# Editing a minibinder against a Thermoactinomyces PIN family protein

The target, a putative toxin-antitoxin system toxin component: MPTDETLRIMIDSNVIISAVMGTKGAPGKLIKEVIQRGDHLLICPFILDEVRKVLTNRFQKSPHLQLIWERLSFFLPFDVLSHPTEEEISLLDIPPIRDENDLMILSTAIYHNVHVFVTGDKDYHTPEIKKKLNVMNPSEFYSLYILDRSLIRKAT

The starting 65-residue minibinder: QHSSNSSNPDDDDGDDEEEEIQFFIALIEFAISILKSLLERNPADAEYIRKMIRELEKILKALKQ

This is the structural model for those sequences.
Amino acid sequence: MPTDETLRIMIDSNVIISAVMGTKGAPGKLIKEVIQRGDHLLICPFILDEVRKVLTNRFQKSPHLQLIWERLSFFLPFDVLSHPTEEEISLLDIPPIRDENDLMILSTAIYHNVHVFVTGDKDYHTPEIKKKLNVMNPSEFYSLYILDRSLIRKAT
Amino acid sequence: QHSSNSSNPDDDDGDDEEEEIQFFIALIEFAISILKSLLERNPADAEYIRKMIRELEKILKALKQ
């Protein structure tokens, strides 16, 4: 495998929201470092909508900030992955998961062969899911990424 | 039971206002940091991005007075 291949790093909505809330923590640091190194930050439509809802609710009383956010979203370097169809999901042999939104997120990550899915949500950190998807929490990802980003593909 | 039975979103107005301002500051600082990171890669829109950074820095200074 080429060692210089751009990493495809999917992040959940809480990583983005946490980065905004506290830029000194691992979520903020990992986003900035990934952008600076030119790797790809990936989200999906469910994640994008969830972020938009949270930020819109936070800024109901500040329409000026809503306008700034709308403009900024055109420049944020997040690639949006399309959701697989129900037929495509059925072929992936996805481990059982309770929430239909989590099923779609998990299926999107597996379908697109992301190198890692970064999330603090324990529902994704099961042995069954980790057999099919490289899942890391934000602190784990950041530590490994700084140490040697080639290890991201080899982490289980 | 005959008391107010709906939730009241106004209970936290004082704390919410300060928290909103701090979140707004954090969002602007994050946006500036991201835009500066993008500039390091020499984007085609660099001049526009610099203008956005300057506008955001102006807003940030006003909020922090």

The target site combined a hydrophobic, largely helical surface, including V20, I35, F59, I68, W69, L72 and F75, with polar residues such as K32, Q36, R58, K61 and S62. All structures and rankings here were computed, and no affinity was measured. Each trial edited the incumbent, the best binder so far.

## Trial 1: F30H/I34V/R41F

These edits fell in the binder's first helix, which had no known contacts because the starting design could not be placed reliably. The variant ranked worse and was dropped. It too lacked a dependable pose, leaving no structural explanation.

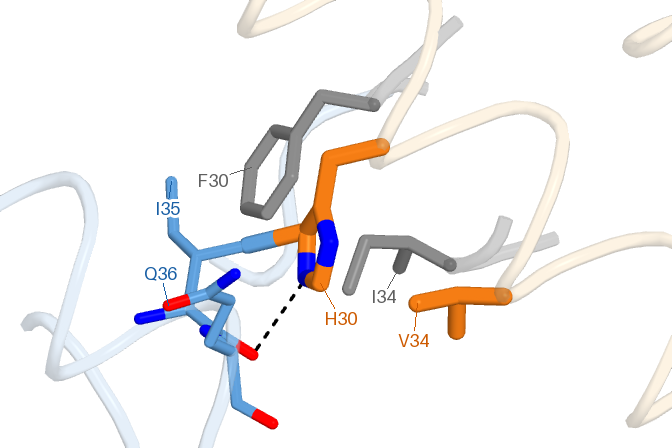
F30H and I34V near target I35 and Q36, with the old binder overlaid on the new pose, old side chains gray, new ones orange and target residues blue. Throughout, dashed lines are the polar contacts of just the one model drawn; a bond that most other predictions lack is treated as absent in the text.

## Trial 2: M52K

Binder M52 sat in the second helix, still without assignable contacts. Lysine ranked better and was kept. A pose emerged in which K52 grazed target F74, too little contact to explain the gain.

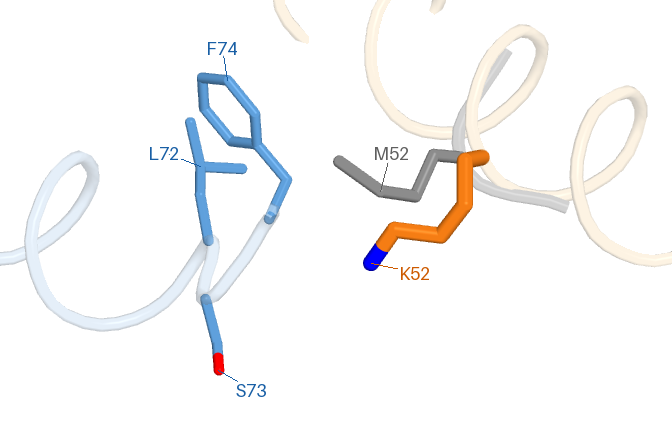
M52K near target L72, S73 and F74, with the old binder overlaid on the new pose.

## Trial 3: S37L

In the first helix, binder S37 brushed target I35 and Q36. With leucine, computed binding went up, giving a new incumbent. L37 packed against target K32 and I35, probably covering nonpolar surface beyond serine's reach.

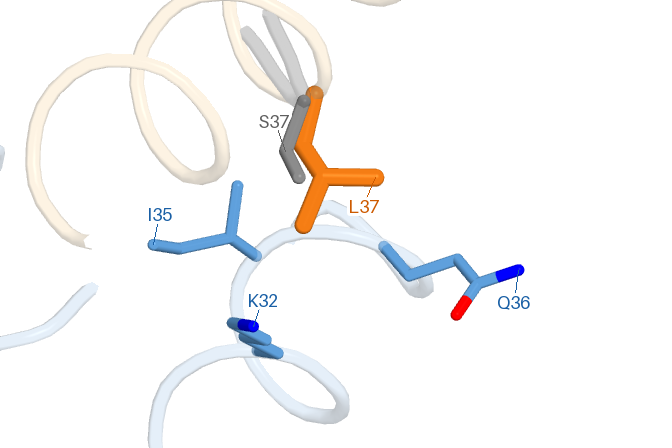
S37L beside target K32, I35 and Q36.

## Trial 4: A31I

Binder A31, also in the first helix, made glancing contact with target L72. The score was essentially unchanged, and alanine stayed. The isoleucine reached target W69 and binder I59 picked up target L72, but the added packing brought no evident benefit.

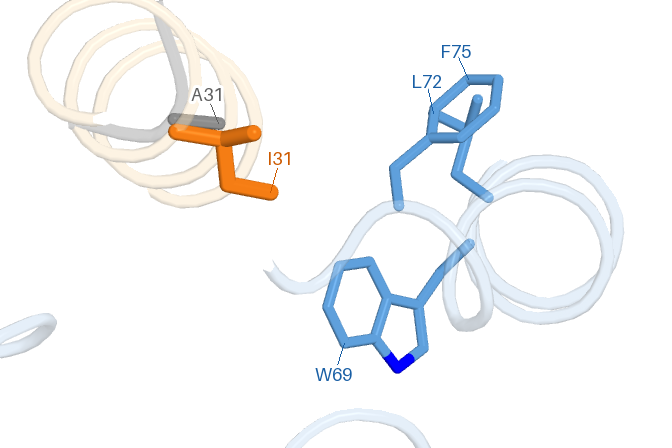
A31I with target W69, L72 and F75.

## Trial 5: E20Q/I34L

Along the first helix, binder E20 lay against target R58, F59 and K61 and hydrogen-bonded to S62, while binder I34 met target K32, I35 and P77. The pair was superior by the score and carried forward. Q20 hydrogen-bonded to the target R58 backbone instead, and L34 added target I31. Leucine may have fitted that hydrophobic patch better, though neither edit was tested alone.

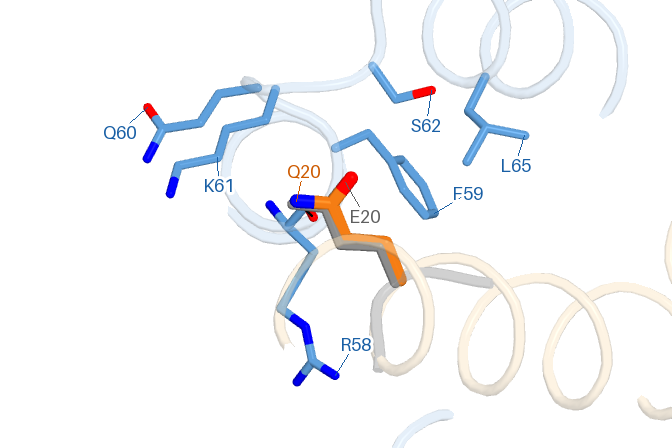
E20Q among target residues R58 to S62 and L65.

## Trial 6: F24L/L37E

Binder F24, in the first helix, nestled among target F59, L65, I68 and W69, and binder L37 rested on target K32. The variant ranked worse and was discarded. L24 lost target W69, and E37 moved to target Q36 without forming a salt bridge to K32. Either loss of nonpolar packing could have been responsible.

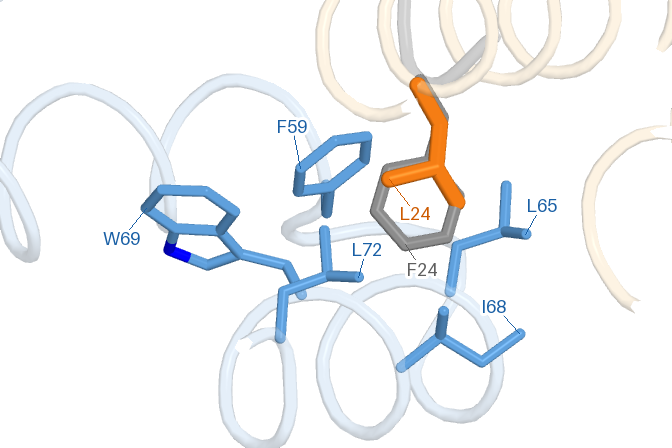
F24L against target F59, L65, I68, W69 and L72.

## Trial 7: F30L/L35I

Binder F30 covered target A19, V20, G28, I31 and K32, whereas binder L35 only skimmed target F75. Computed binding went down sharply, and the incumbent stood. The model could no longer place the binder with confidence. Losing the broad ring was the likelier cause, although β-branched isoleucine might also have disturbed the helix.

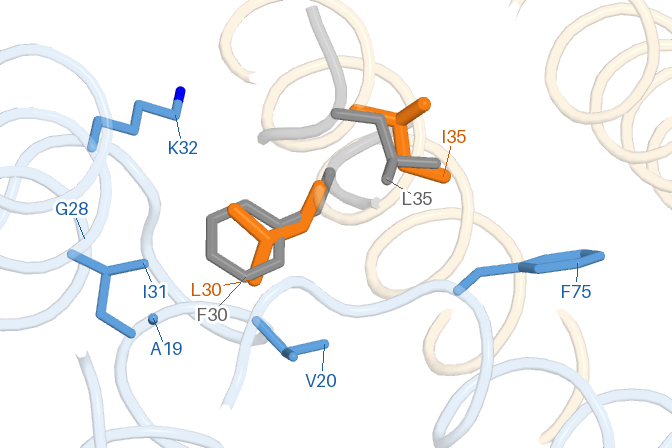
F30L/L35I with target A19, V20, G28, I31, K32 and F75.

## Trial 8: Q20E/R41I/E55F

Binder Q20 contacted target R58 and F59, binder R41 leaned on target Q36 and G38, and E55 in the binder's second helix had no lasting partner. The combination ranked better and became the incumbent. E20 kept the packing but lost the hydrogen bond, and I41 made only light contact. F55 settled on target L67, I68 and F75, while binder K52 hydrogen-bonded to the target F74 backbone. The new aromatic packing was a plausible, but not isolated, source of the gain.

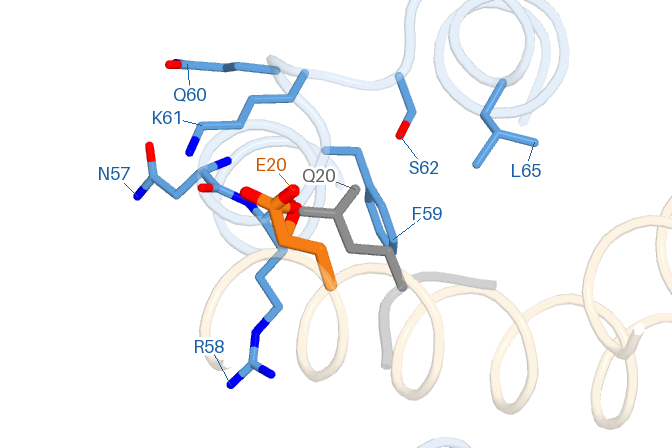
Q20E beside target residues N57 to S62 and L65.

## Trial 9: E17V

Binder E17, early in the first helix, had no persistent target contact. Valine was computed to be unfavorable and was not kept. It grazed target K61 and S62, while binder L27 lost target L72. Removing an acid near a lysine, or introducing a poor helix former, may have been costly.

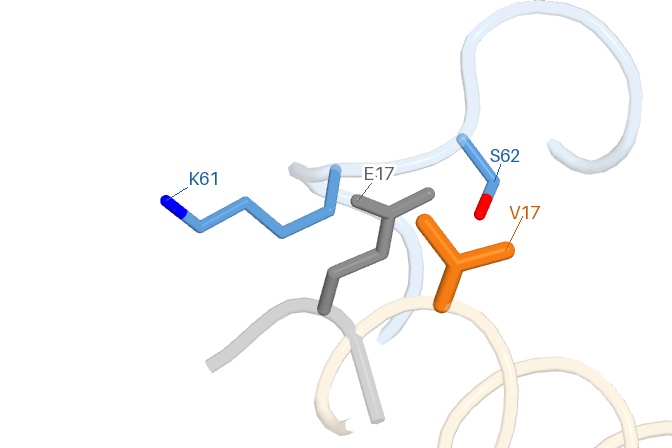
E17V near target K61 and S62.

## Trial 10: F23E

In the first helix, binder F23 packed against target V20, M21, V54, L55 and F59. Glutamate ranked far worse and was rejected. No reliable pose remained, suggesting that this version of the binder depended on the ring's hydrophobic contacts.

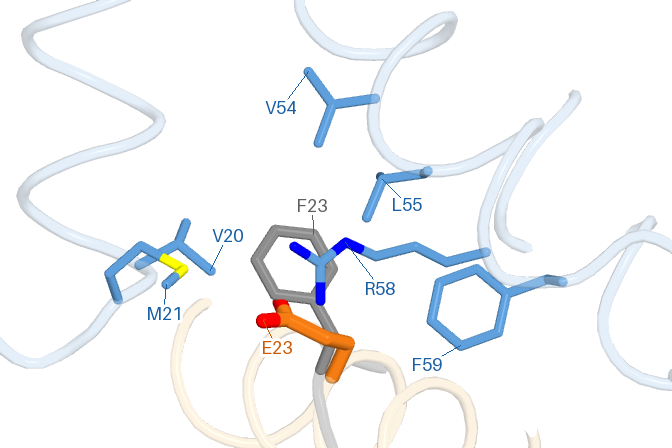
F23E overlaid on the earlier pose, with target V20, M21, V54, L55, R58 and F59.

## Trial 11: F30Y/L38A/L56P

Binder F30 now touched target A19, V20, I31 and L76, binder L38 brushed target I35 and P77, and binder L56 lay on target I68 and F75. The set was inferior by the score and dropped. Y30 hydrogen-bonded to the target G28 backbone but left I31 and L76, A38 remained peripheral, and P56 met target L72 instead. Proline may well have distorted the second helix, so tyrosine could not be singled out.

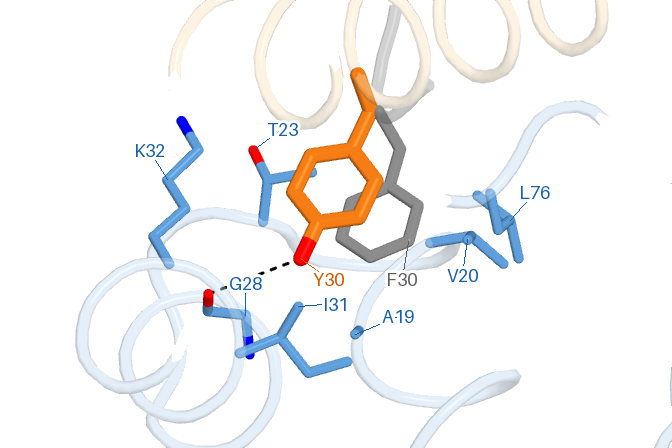
F30Y with target A19, V20, T23, G28, I31, K32 and L76.

## Trial 12: E20G/F30Y/F55M

Binder E20 rested on target R58 and F59, binder F30 on the target V20 patch, and binder F55 on target L67, I68 and F75. Computed binding went down, and the incumbent remained. The pose shifted: G20 hardly made contact, Y30 again bonded to target G28, and M55 met target L72. A more flexible helix and the loss of the ring at 55 could both have contributed.

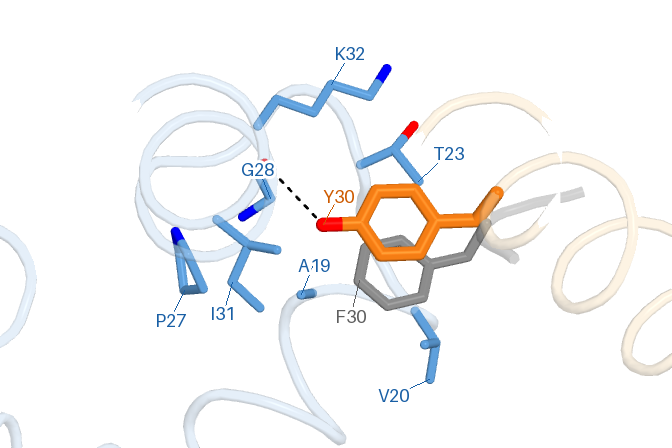
F30Y with target A19, V20, T23, P27, G28, I31 and K32.

## Trial 13: I41R/K52M

Binder I41 lightly touched target I35, Q36 and G38, and binder K52 packed against and hydrogen-bonded to target F74. Restoring the starting residues ranked worse, so neither reversion was kept. R41 bonded to the target R37 backbone, while M52 moved to target F75 and lost the hydrogen bond. This agreed with the earlier preference for lysine at 52, though arginine may have shared the cost.

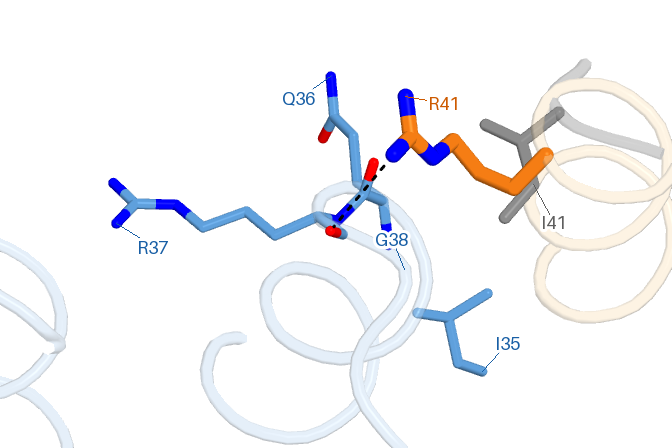
I41R beside target I35, Q36, R37 and G38.

## Trial 14: F23E/A31I/I41V

Binder F23 still occupied the patch around target V20 and L55. Binder A31 grazed target F75 and L76, and binder I41 skimmed target I35, Q36 and G38. Together the edits ranked better and were adopted. E23 formed a salt bridge with target R58, I31 packed on target F75 and L76, and V41 on target Q36 and G38. Binder D16 and E20 also engaged target K61. Since F23E alone had lost the pose in the same incumbent, one or both companions apparently stabilized an arrangement in which glutamate could reach the arginine.

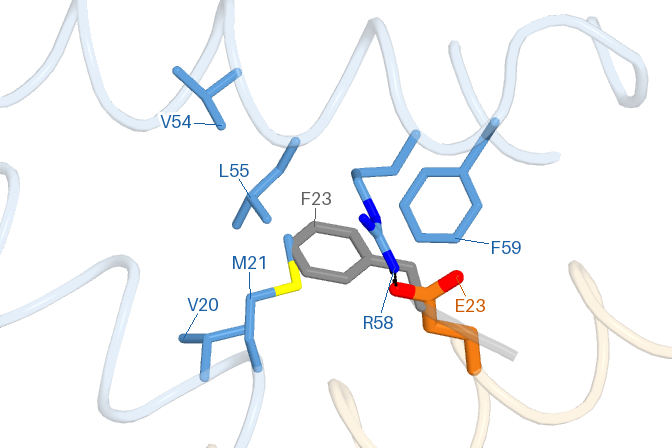
F23E with target V20, M21, V54, L55, R58 and F59.

## Trial 15: F24M/L34N

Binder F24 contacted target F59, L65, I68, W69 and L72, and binder L34 contacted target I31, K32, I35 and P77. The pair was computed to be unfavorable and set aside. M24 lost target L72, and N34 lost target I31 and K32. Both replacements probably covered these hydrophobic surfaces less well.

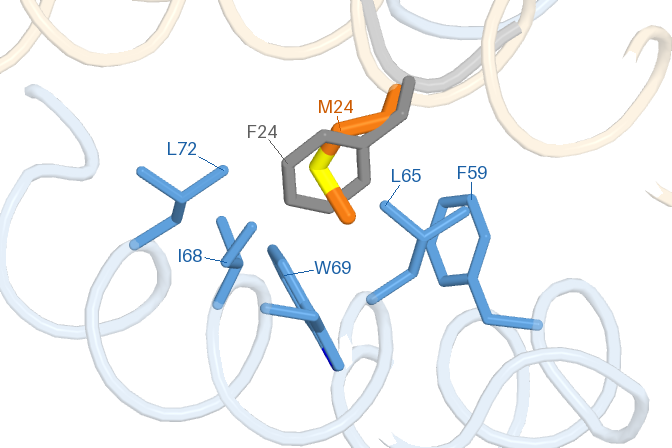
F24M among target F59, L65, I68, W69 and L72.

## Trial 16: E20V

Binder E20 packed on target F59 and K61, hydrogen-bonding to the K61 and S62 backbone and the S62 side chain. Valine ranked worse, so glutamate stayed. Only the target F59 contact survived, suggesting that this loop favored a longer, polar partner.

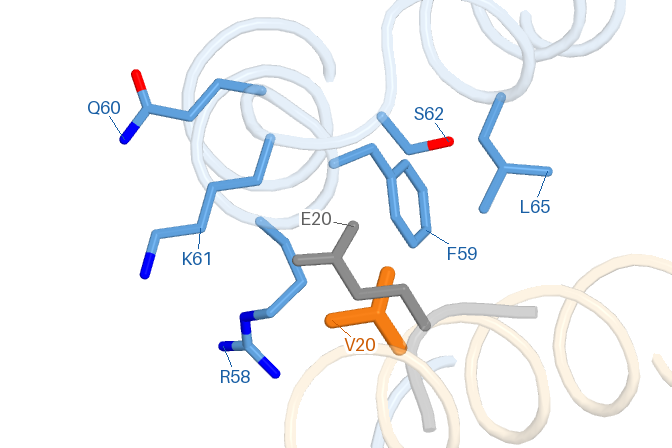
E20V against target residues R58 to S62 and L65.

## Trial 17: S6G/D13F/I59L

Binder S6 and D13, in the N-terminal loop, had no stable contacts, while I59 in the second helix packed on target I68 and L72. The ranking hardly moved, and the incumbent was retained. The loop positions stayed disengaged, and L59 touched the same partners more lightly, at no apparent cost.

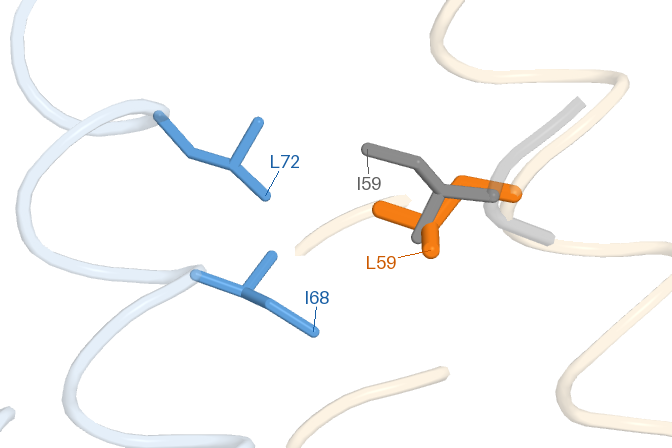
I59L beside target I68 and L72.

## What the predictions favor

The best design, from trial 14, ranked far better than the start and had a confidently predicted interface: QHSSNSSNPDDDDGDDEEEEIQEFIALIEFIISLLKLLLEVNPADAEYIRKKIRFLEKILKALKQ

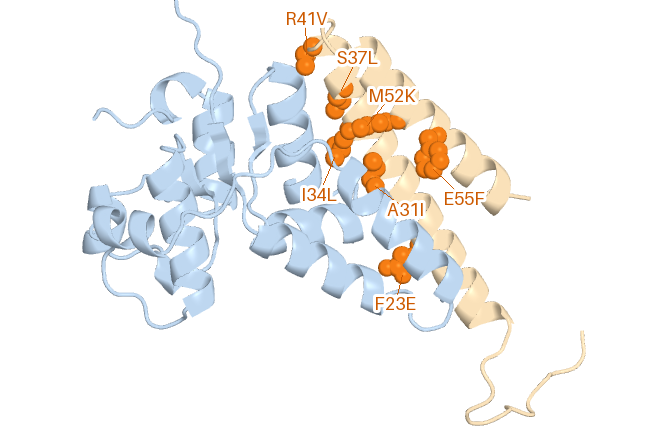
The final complex, with the target pale blue, the binder pale orange and side chains that differ from the start as orange spheres.

The predictions favored a hydrophobic face along the binder's first helix: phenylalanine at 24 against target F59 and W69, phenylalanine at 30 over target A19 and V20, and aliphatic residues at 27, 31, 34 and 37. From the second helix, F55, L56 and I59 covered target I68, L72 and F75. Lysine was preferred to methionine at 52, and a small aliphatic residue suited 41, although that position was never tested alone.

At the polar edge, the modelled interface paired binder D16 and E20 with the target K61 loop, and binder E23 with target R58. Glutamate at 23 was favored only alongside A31I/I41V.

The predictions argued against valine at 17 or 20. Mostly on the evidence of combined edits, they also disfavored replacing the rings at 24, 30 or 55, putting polar residues at 34 or 37, and introducing glycine or proline into the contacting helices.